User: The target is a DUF3081 family protein from Vibrio, possibly a single domain of it: MSYKIDPNDIQHTYDLVMSRGIPTEHGRVLDGVEARVDCGDYEVYLRGYGAQVKMRGHNSYHVDYAEQALRDDFLRRVAAMAK

The starting minibinder is: RLEYRDDDHTATVVVDGRRATATVREKGKPALTFTLEAQEDANHYRAVIKDPDGNPAVAYLLPADPKRPPDPLLLILFSDGRYFIFPVREVPPQ

Predicted structure:
């Protein structure tokens, strides 16, 4: 069963990482999930565990992943962190 | 003061110590003005806001970083999935 993106969870988890995370080279990280900004294209990411959610250009979320299981696991973690 | 402009949007940000005041305008909609507060370690500013229609959002002013884009970034994430990403720049002299 594929896990669906919930924009509310994305907003809440991004905010949690920004509020509670520790600095990294490109953003902040909490519990293996990094919130970062790409300097070249002004793209915003939540990234971890072999997957990422990208925000760019228009009001949509794109998920990159090596395999379906990593995508679903990452989105489950994002939803759990959003509480 | 910092500004961003394109065909459909404008944004301005004035930073004053631990506060920053932003005004964002989308073509055809009322302006949205809000104050962001510097966070505990002062590495970004944050505000919980609503758009003119009452949709909740969180806004951030992310500072320029030597290893990242030189412009500060005004980022607004709405709970309904919309977002704005505005690289704001100092207004040069005329």
């Amino acid at each position: 069963m594929s896990y669906k993106i919930d924009p509310n969870d994305i907003q809440h988890t991004y905010d949690l990482v920004m509020s509670r995370g520790i600095p990294t080279e490109h953003g902040r990280v909490l519990d293996g999930v990094e919130a970062r900004v790409d300097c070249g294209d002004y793209e915003v990411y939540l990234r971890g565990y072999g997957a990422q959610v990208k925000m760019r250009g228009h009001n949509s979320y794109h998920v990159d992943y090596a395999e379906q299981a990593l995508r679903d696991d990452f989105l489950r973690r994002v939803a759990a962190m959003a509480k | 003061r910092l500004e961003y402009r394109d065909d459909d949007h404008t944004a301005t940000v004035v930073v004053d110590g631990r506060r920053a005041t932003a005004t964002v305008r989308e073509k055809g909609k009322p302006a949205l003005t809000f104050t962001l507060e510097a966070q505990e370690d002062a590495n970004h500013y944050r505000a919980v806001i609503k758009d003119p229609d009452g949709n909740p959002a969180v806004a951030y002013l992310l500072p320029a970083d030597p290893k990242r884009p030189p412009d500060p970034l005004l980022l607004i994430l709405f709970s309904d999935g919309r977002y704005f990403i505005f690289p704001v720049r100092e207004v040069p002299p005329q």

Where do they meet?

Advisor: Binder strands lie against the target helix bearing Gln11, Tyr14, Asp15 and Met18, the neighbouring target residues Val37, Tyr42 and Val44, and the target loop around Asn59. All structures and binding effects here are computed, not measured.

User: After Arg46Thr and Leu75Gly, does the binder bind more or less avidly?

Advisor: Far less avidly, the predictions suggest. In the parent, the best design so far, Arg46 forms a salt bridge with target Asp15, and Leu75 rests on target Tyr14 and Val44. No reliable pose emerges for the variant. Losing either the charge or the nonpolar bulk could be responsible.

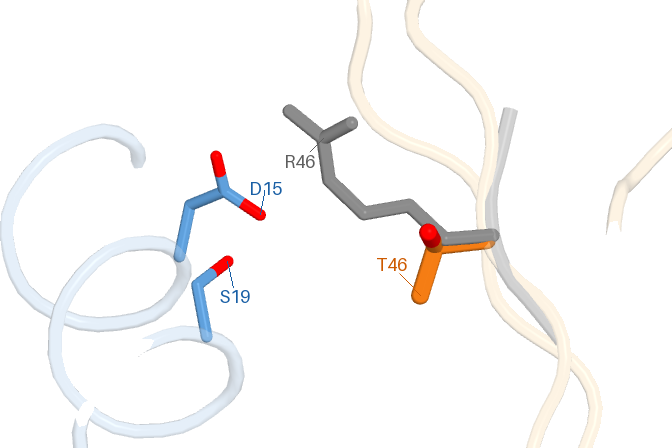
Arg46Thr overlaid on the parent's pose near target Asp15 and Ser19, with the old side chain gray, the new one orange and target residues blue. Only one of the repeated predictions is pictured each time, with dashes for its possible hydrogen bonds; only those that persist from model to model count as bonds in the text.

User: Good or bad for binding: Tyr60Leu with Tyr83Asp?

Advisor: Bad, as modelled. Binder Tyr60 covers target Tyr14, Asp15 and Met18 and hydrogen-bonds to Asp15, while binder Tyr83 lies along target Met55 to Tyr61. The variant docks differently, with Leu60 on target Asp64 and Asp83 near the like charge of target Glu34. The parent stays.

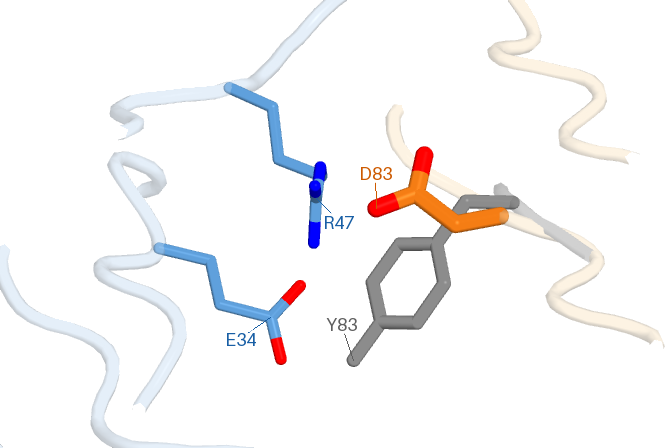
Tyr83Asp near target Glu34 and Arg47, with the parent overlaid on the new pose.

User: Your verdict on Phe78Asn with Pro87Met: help, hindrance or neither?

Advisor: A predicted hindrance. Binder position 78 only grazes the target either way, Met87 meets target Tyr42 as the proline does, and binder Gly81 gains a backbone hydrogen bond to target Asn8. These contacts don't explain the decline.

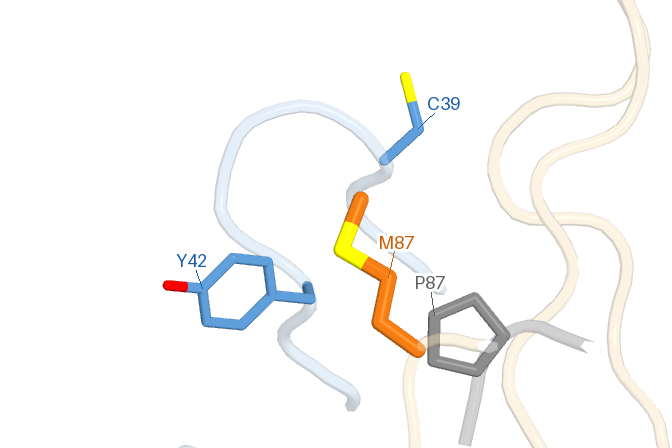
Pro87Met beside target Cys39 and Tyr42.

User: Do Arg68His and Pro69Ile make it bind more or less avidly?

Advisor: Apparently neither; predicted binding is about the same. In this binder loop, His68 keeps the arginine's contact with target His26, hydrogen-bonds to it, and reaches target Glu25 and the Cys39 backbone. Ile69 touches target Val37 and Tyr42, where proline has no lasting partner. The extra contacts bring no clear gain, so the parent stays.

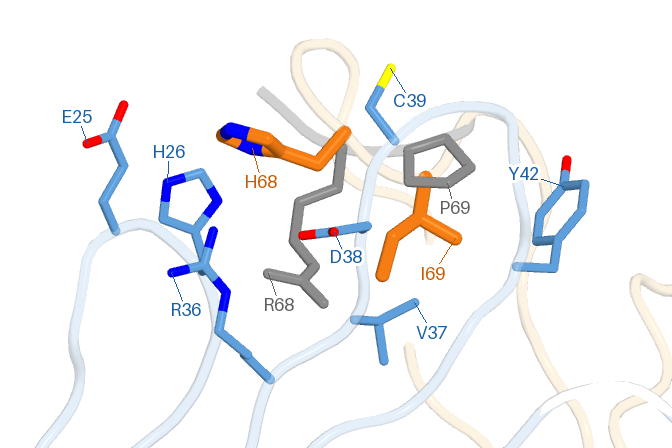
Arg68His and Pro69Ile with target Glu25, His26, Val37, Cys39 and Tyr42.

User: Is Arg46Met with Leu73Tyr good or bad?

Advisor: Very bad, by prediction, with no dependable pose. Methionine cannot keep the salt bridge to target Asp15, and tyrosine may be too bulky where Leu73 meets target Val37 and Tyr42. Either could be the cause.

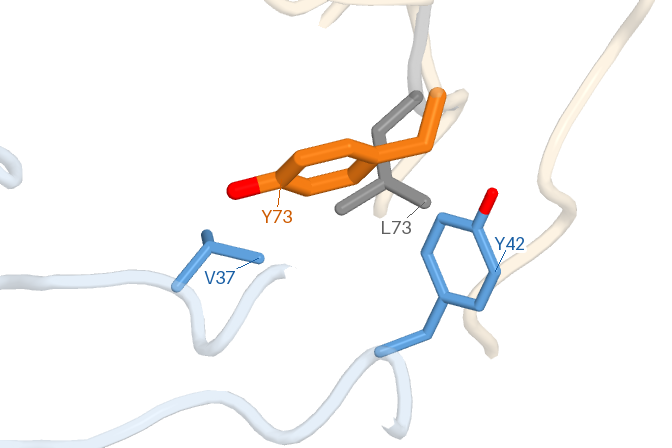
Leu73Tyr overlaid on the parent's pose beside target Val37 and Tyr42.

User: Do Leu75Phe and Tyr83Leu help or hinder?

Advisor: They help, in the model, and this design becomes the parent. Phe75 keeps target Tyr14 and Val44 and adds Val37. The pose shifts: Leu83 gives up the tyrosine's hydrogen bonds to the target loop, nestles against target Tyr42, Glu43, Val44 and Arg56, and bonds to Tyr42 through its backbone. Binder Leu73 now rests on target Cys39. Better nonpolar packing is a plausible reason, though neither substitution can take sole credit.

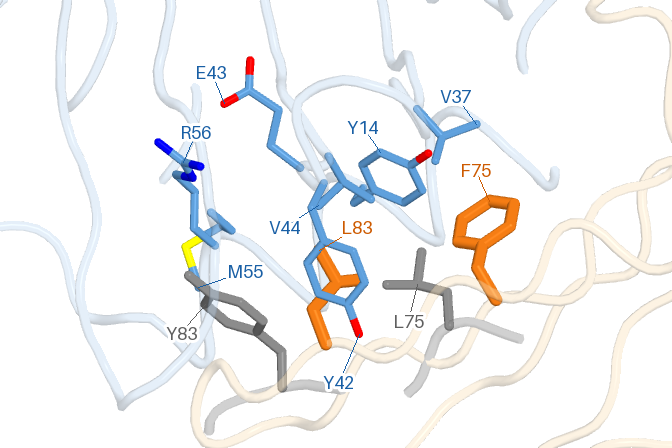
Tyr83Leu and Leu75Phe among target Tyr14, Val37, Tyr42, Glu43, Val44 and Arg56.

User: After Leu73His and Leu77Asp, is binding more or less avid?

Advisor: Much less avid, the computation suggests, and no trustworthy pose appears. Binder Leu73 sits on target Cys39, and Leu77 on target Gln11, Tyr14 and Val44. Polar replacements probably suit this largely nonpolar surface poorly, since burying them means shedding water.

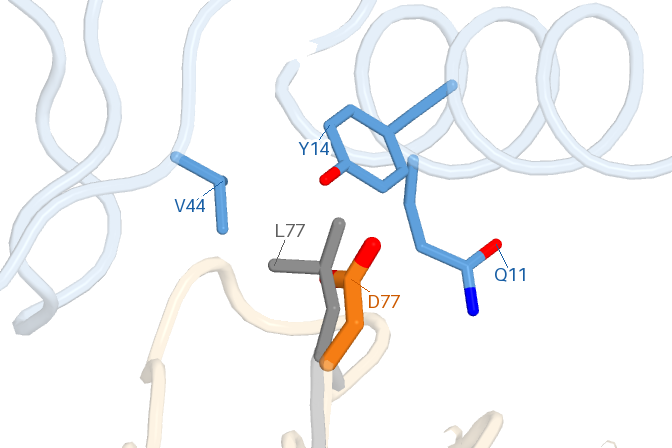
Leu77Asp overlaid on the parent's pose by target Gln11, Tyr14 and Val44.

User: Good or bad: Tyr60Leu with Leu73Gln?

Advisor: Very bad, as computed, again without a reliable pose. Leucine lacks the ring and hydroxyl that binder Tyr60 offers the target helix, and glutamine puts a polar group by target Cys39. This pair cannot separate the two effects.

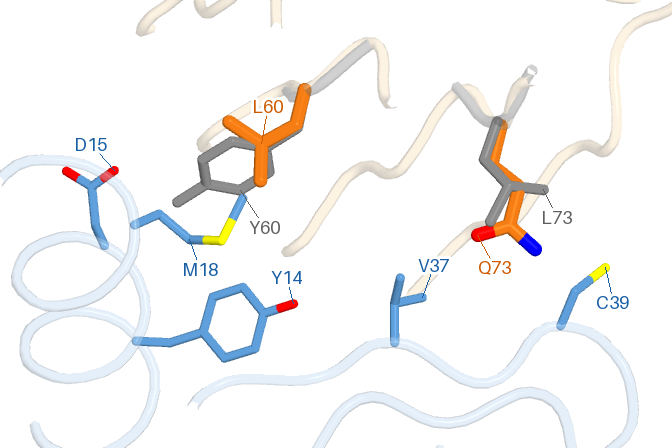
Tyr60Leu and Leu73Gln overlaid on the parent's pose with target Tyr14, Asp15, Met18, Val37 and Cys39.

User: What's the verdict on Asp80Ser with Gly81Gln?

Advisor: A hindrance, the model says. Both original residues only brush the target, near its Asn59. Gln81 makes firmer contact with target Pro7 and Asn59, but binder Ser79 loses its backbone hydrogen bond to target Asn8. Perhaps this turn needs glycine's flexibility, though Ser80 may also contribute.

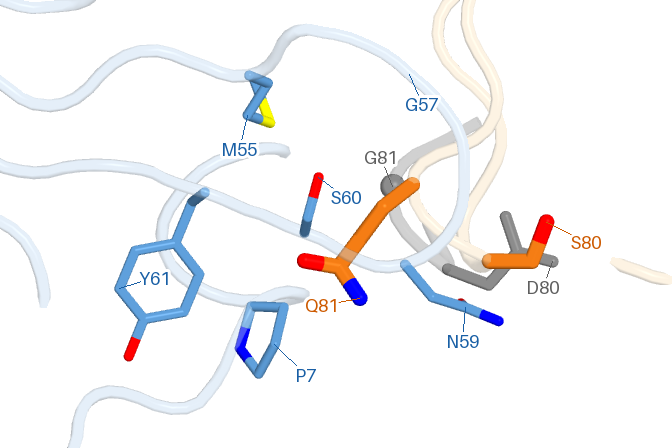
Gly81Gln and Asp80Ser near target Pro7, Gly57 and Asn59.

User: With Leu83Glu alone, does it bind more or less avidly?

Advisor: Far less avidly, by prediction, with no convincing pose. Binder Leu83 lies against target Tyr42, Glu43, Val44 and Arg56. Glutamate would bring a negative charge beside nonpolar groups and Glu43, which Arg56 presumably cannot offset.

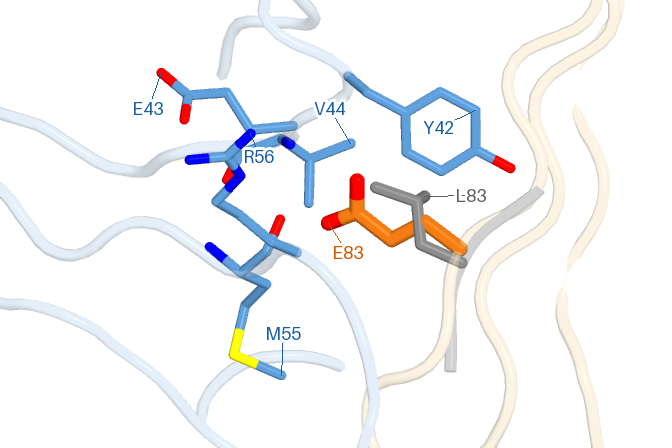
Leu83Glu overlaid on the parent's pose among target Tyr42, Glu43, Val44, Met55 and Arg56.

User: And Leu83Ile, good or bad?

Advisor: Bad, as modelled. The pose shifts, and Ile83 leaves the leucine's partners for target Met55, Asn59 and Tyr61. Binder Phe75 loses target Val37, and binder Leu77 loses target Val44. Shape seems to matter as well as greasiness, since isoleucine branches closer to the backbone.

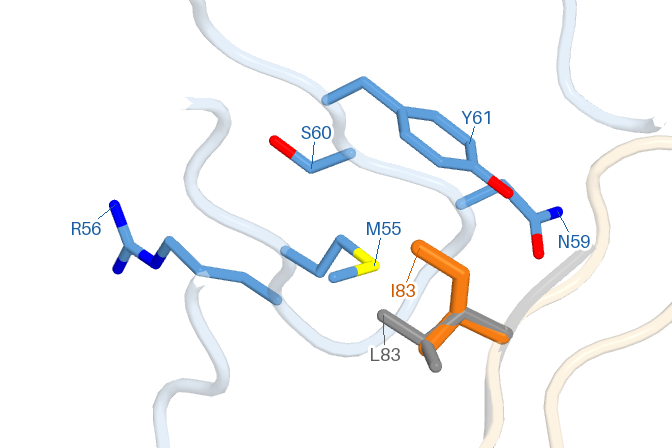
Leu83Ile near target Met55, Asn59 and Tyr61, with the parent overlaid on the new pose.

User: Is Arg82Lys a help, a hindrance or neither?

Advisor: Neither, really, in the prediction. Both side chains are positive and merely skim the target loop around Gly57. Binder His44 gains contact with target Arg28, while binder Tyr60 loses its packing on target Asp15. The parent keeps arginine.

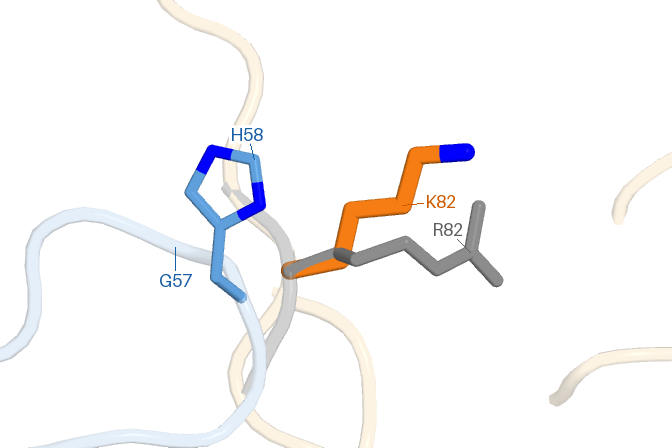
Arg82Lys beside target Gly57 and His58.

User: What about Tyr60Leu by itself: more avid or less?

Advisor: Much less, the model suggests, and no dependable pose remains. With the substitution isolated, binder Tyr60 looks like an anchor. Leucine cannot hydrogen-bond to target Asp15 and probably covers target Tyr14 and Met18 less well.

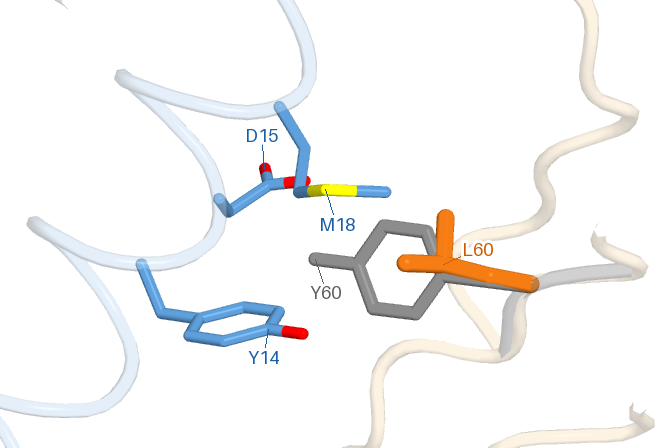
Tyr60Leu overlaid on the parent's pose against target Tyr14, Asp15 and Met18.

User: Good or bad for binding: Val58Leu with Ile85Val?

Advisor: Very bad, by computation. Binder Leu58 keeps target Asp15 and adds Gln11. Val85 retains its packing on target Tyr42 but loses the isoleucine's backbone hydrogen bond to it, along with target Cys39 and Glu43. The bond from binder Ser79 to target Asn8 also goes, although new backbone bonds form nearby. Thinner packing at 85 may be to blame, or crowding at 58.

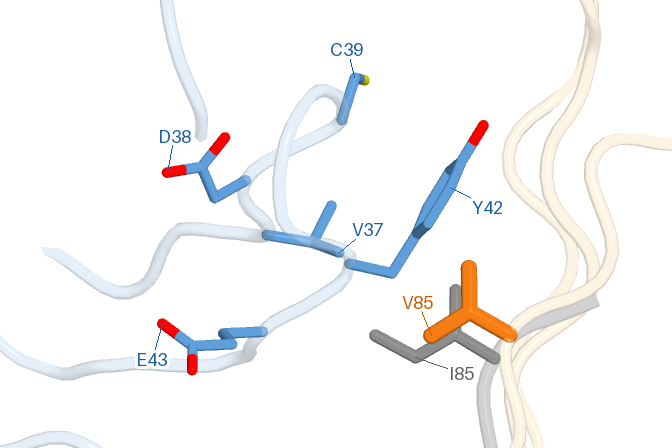
Ile85Val near target Cys39, Tyr42 and Glu43.

User: Your verdict on Phe84Pro?

Advisor: A large predicted hindrance. Binder Phe84 hardly reaches target Tyr42, and proline makes no lasting contact. But proline lacks a backbone NH and probably distorts the strand carrying Leu83 and Ile85. Farther off, binder Leu77 loses its hydrogen bond to target Gln11.

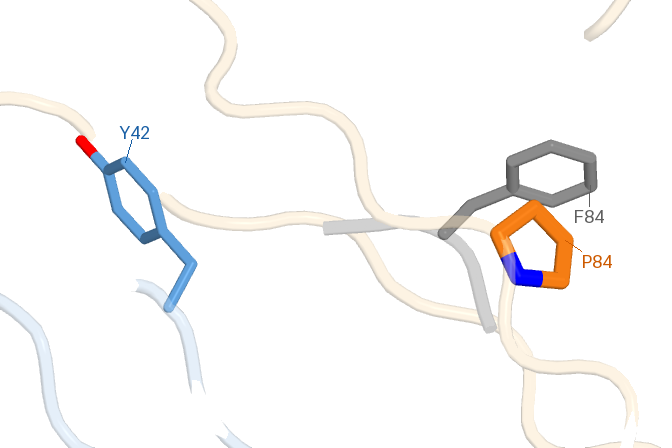
Phe84Pro near target Tyr42.

User: After Pro69Glu, does it bind more or less avidly?

Advisor: More avidly, the predictions suggest, so the substitution is kept. Where binder Pro69 has no steady partner, Glu69 lies against target Cys39 and hydrogen-bonds to its backbone. That apparently outweighs the like charge of nearby target Asp38.

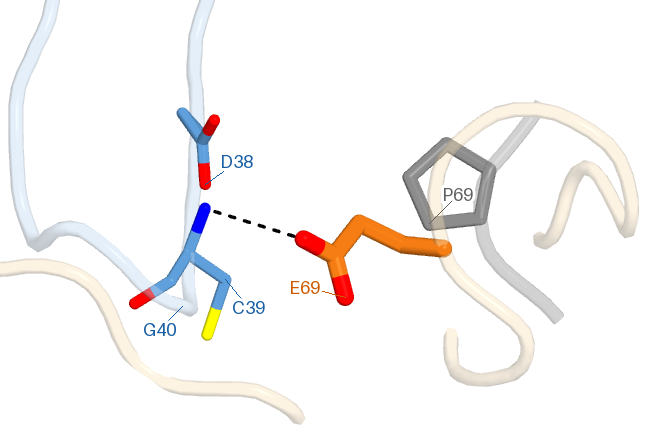
Pro69Glu beside target Asp38, Cys39 and Gly40.

User: Which design is best overall?

Advisor: The one carrying Pro69Glu, Leu75Phe and Tyr83Leu, which has a confidently modelled interface and is predicted to bind far better than the start: RLEYRDDDHTATVVVDGRRATATVREKGKPALTFTLEAQEDANHYRAVIKDPDGNPAVAYLLPADPKREPDPLLFILFSDGRLFIFPVREVPPQ

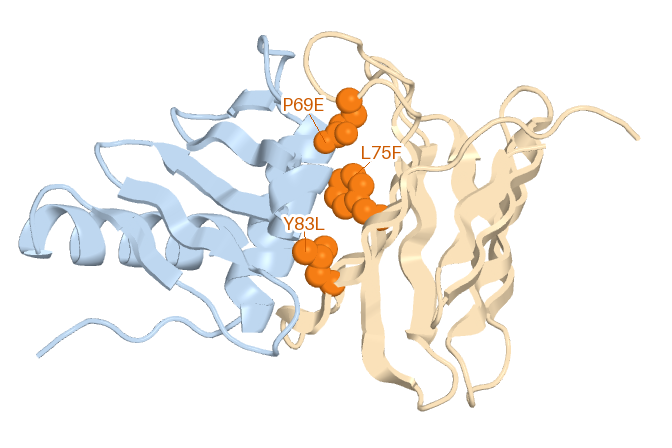
The final complex, with the target pale blue, the binder pale orange and side chains that differ from the start as orange spheres.

User: What does this target want from a binder?

Advisor: The predictions favor a nonpolar strand face, with binder Leu73, Phe75, Leu77, Leu83 and Ile85 covering target Tyr14, Val37, Cys39, Tyr42 and Val44. At 83 they prefer leucine to isoleucine, and strongly to glutamate. They also favor polar partners alongside: binder Tyr60 for target Asp15, probably with Arg46, and binder Glu69 for the backbone of target Cys39. Binder position 82 tolerates lysine.

They disfavor leucine at binder position 60, proline at 84 and polar groups in the nonpolar face, although the evidence for 46, 73, 75, 77 and 85 comes only from paired substitutions. Extra contacts alone bring no assured gain, and it looks safest to preserve the backbone hydrogen bonds to target Asn8, Gln11 and Tyr42.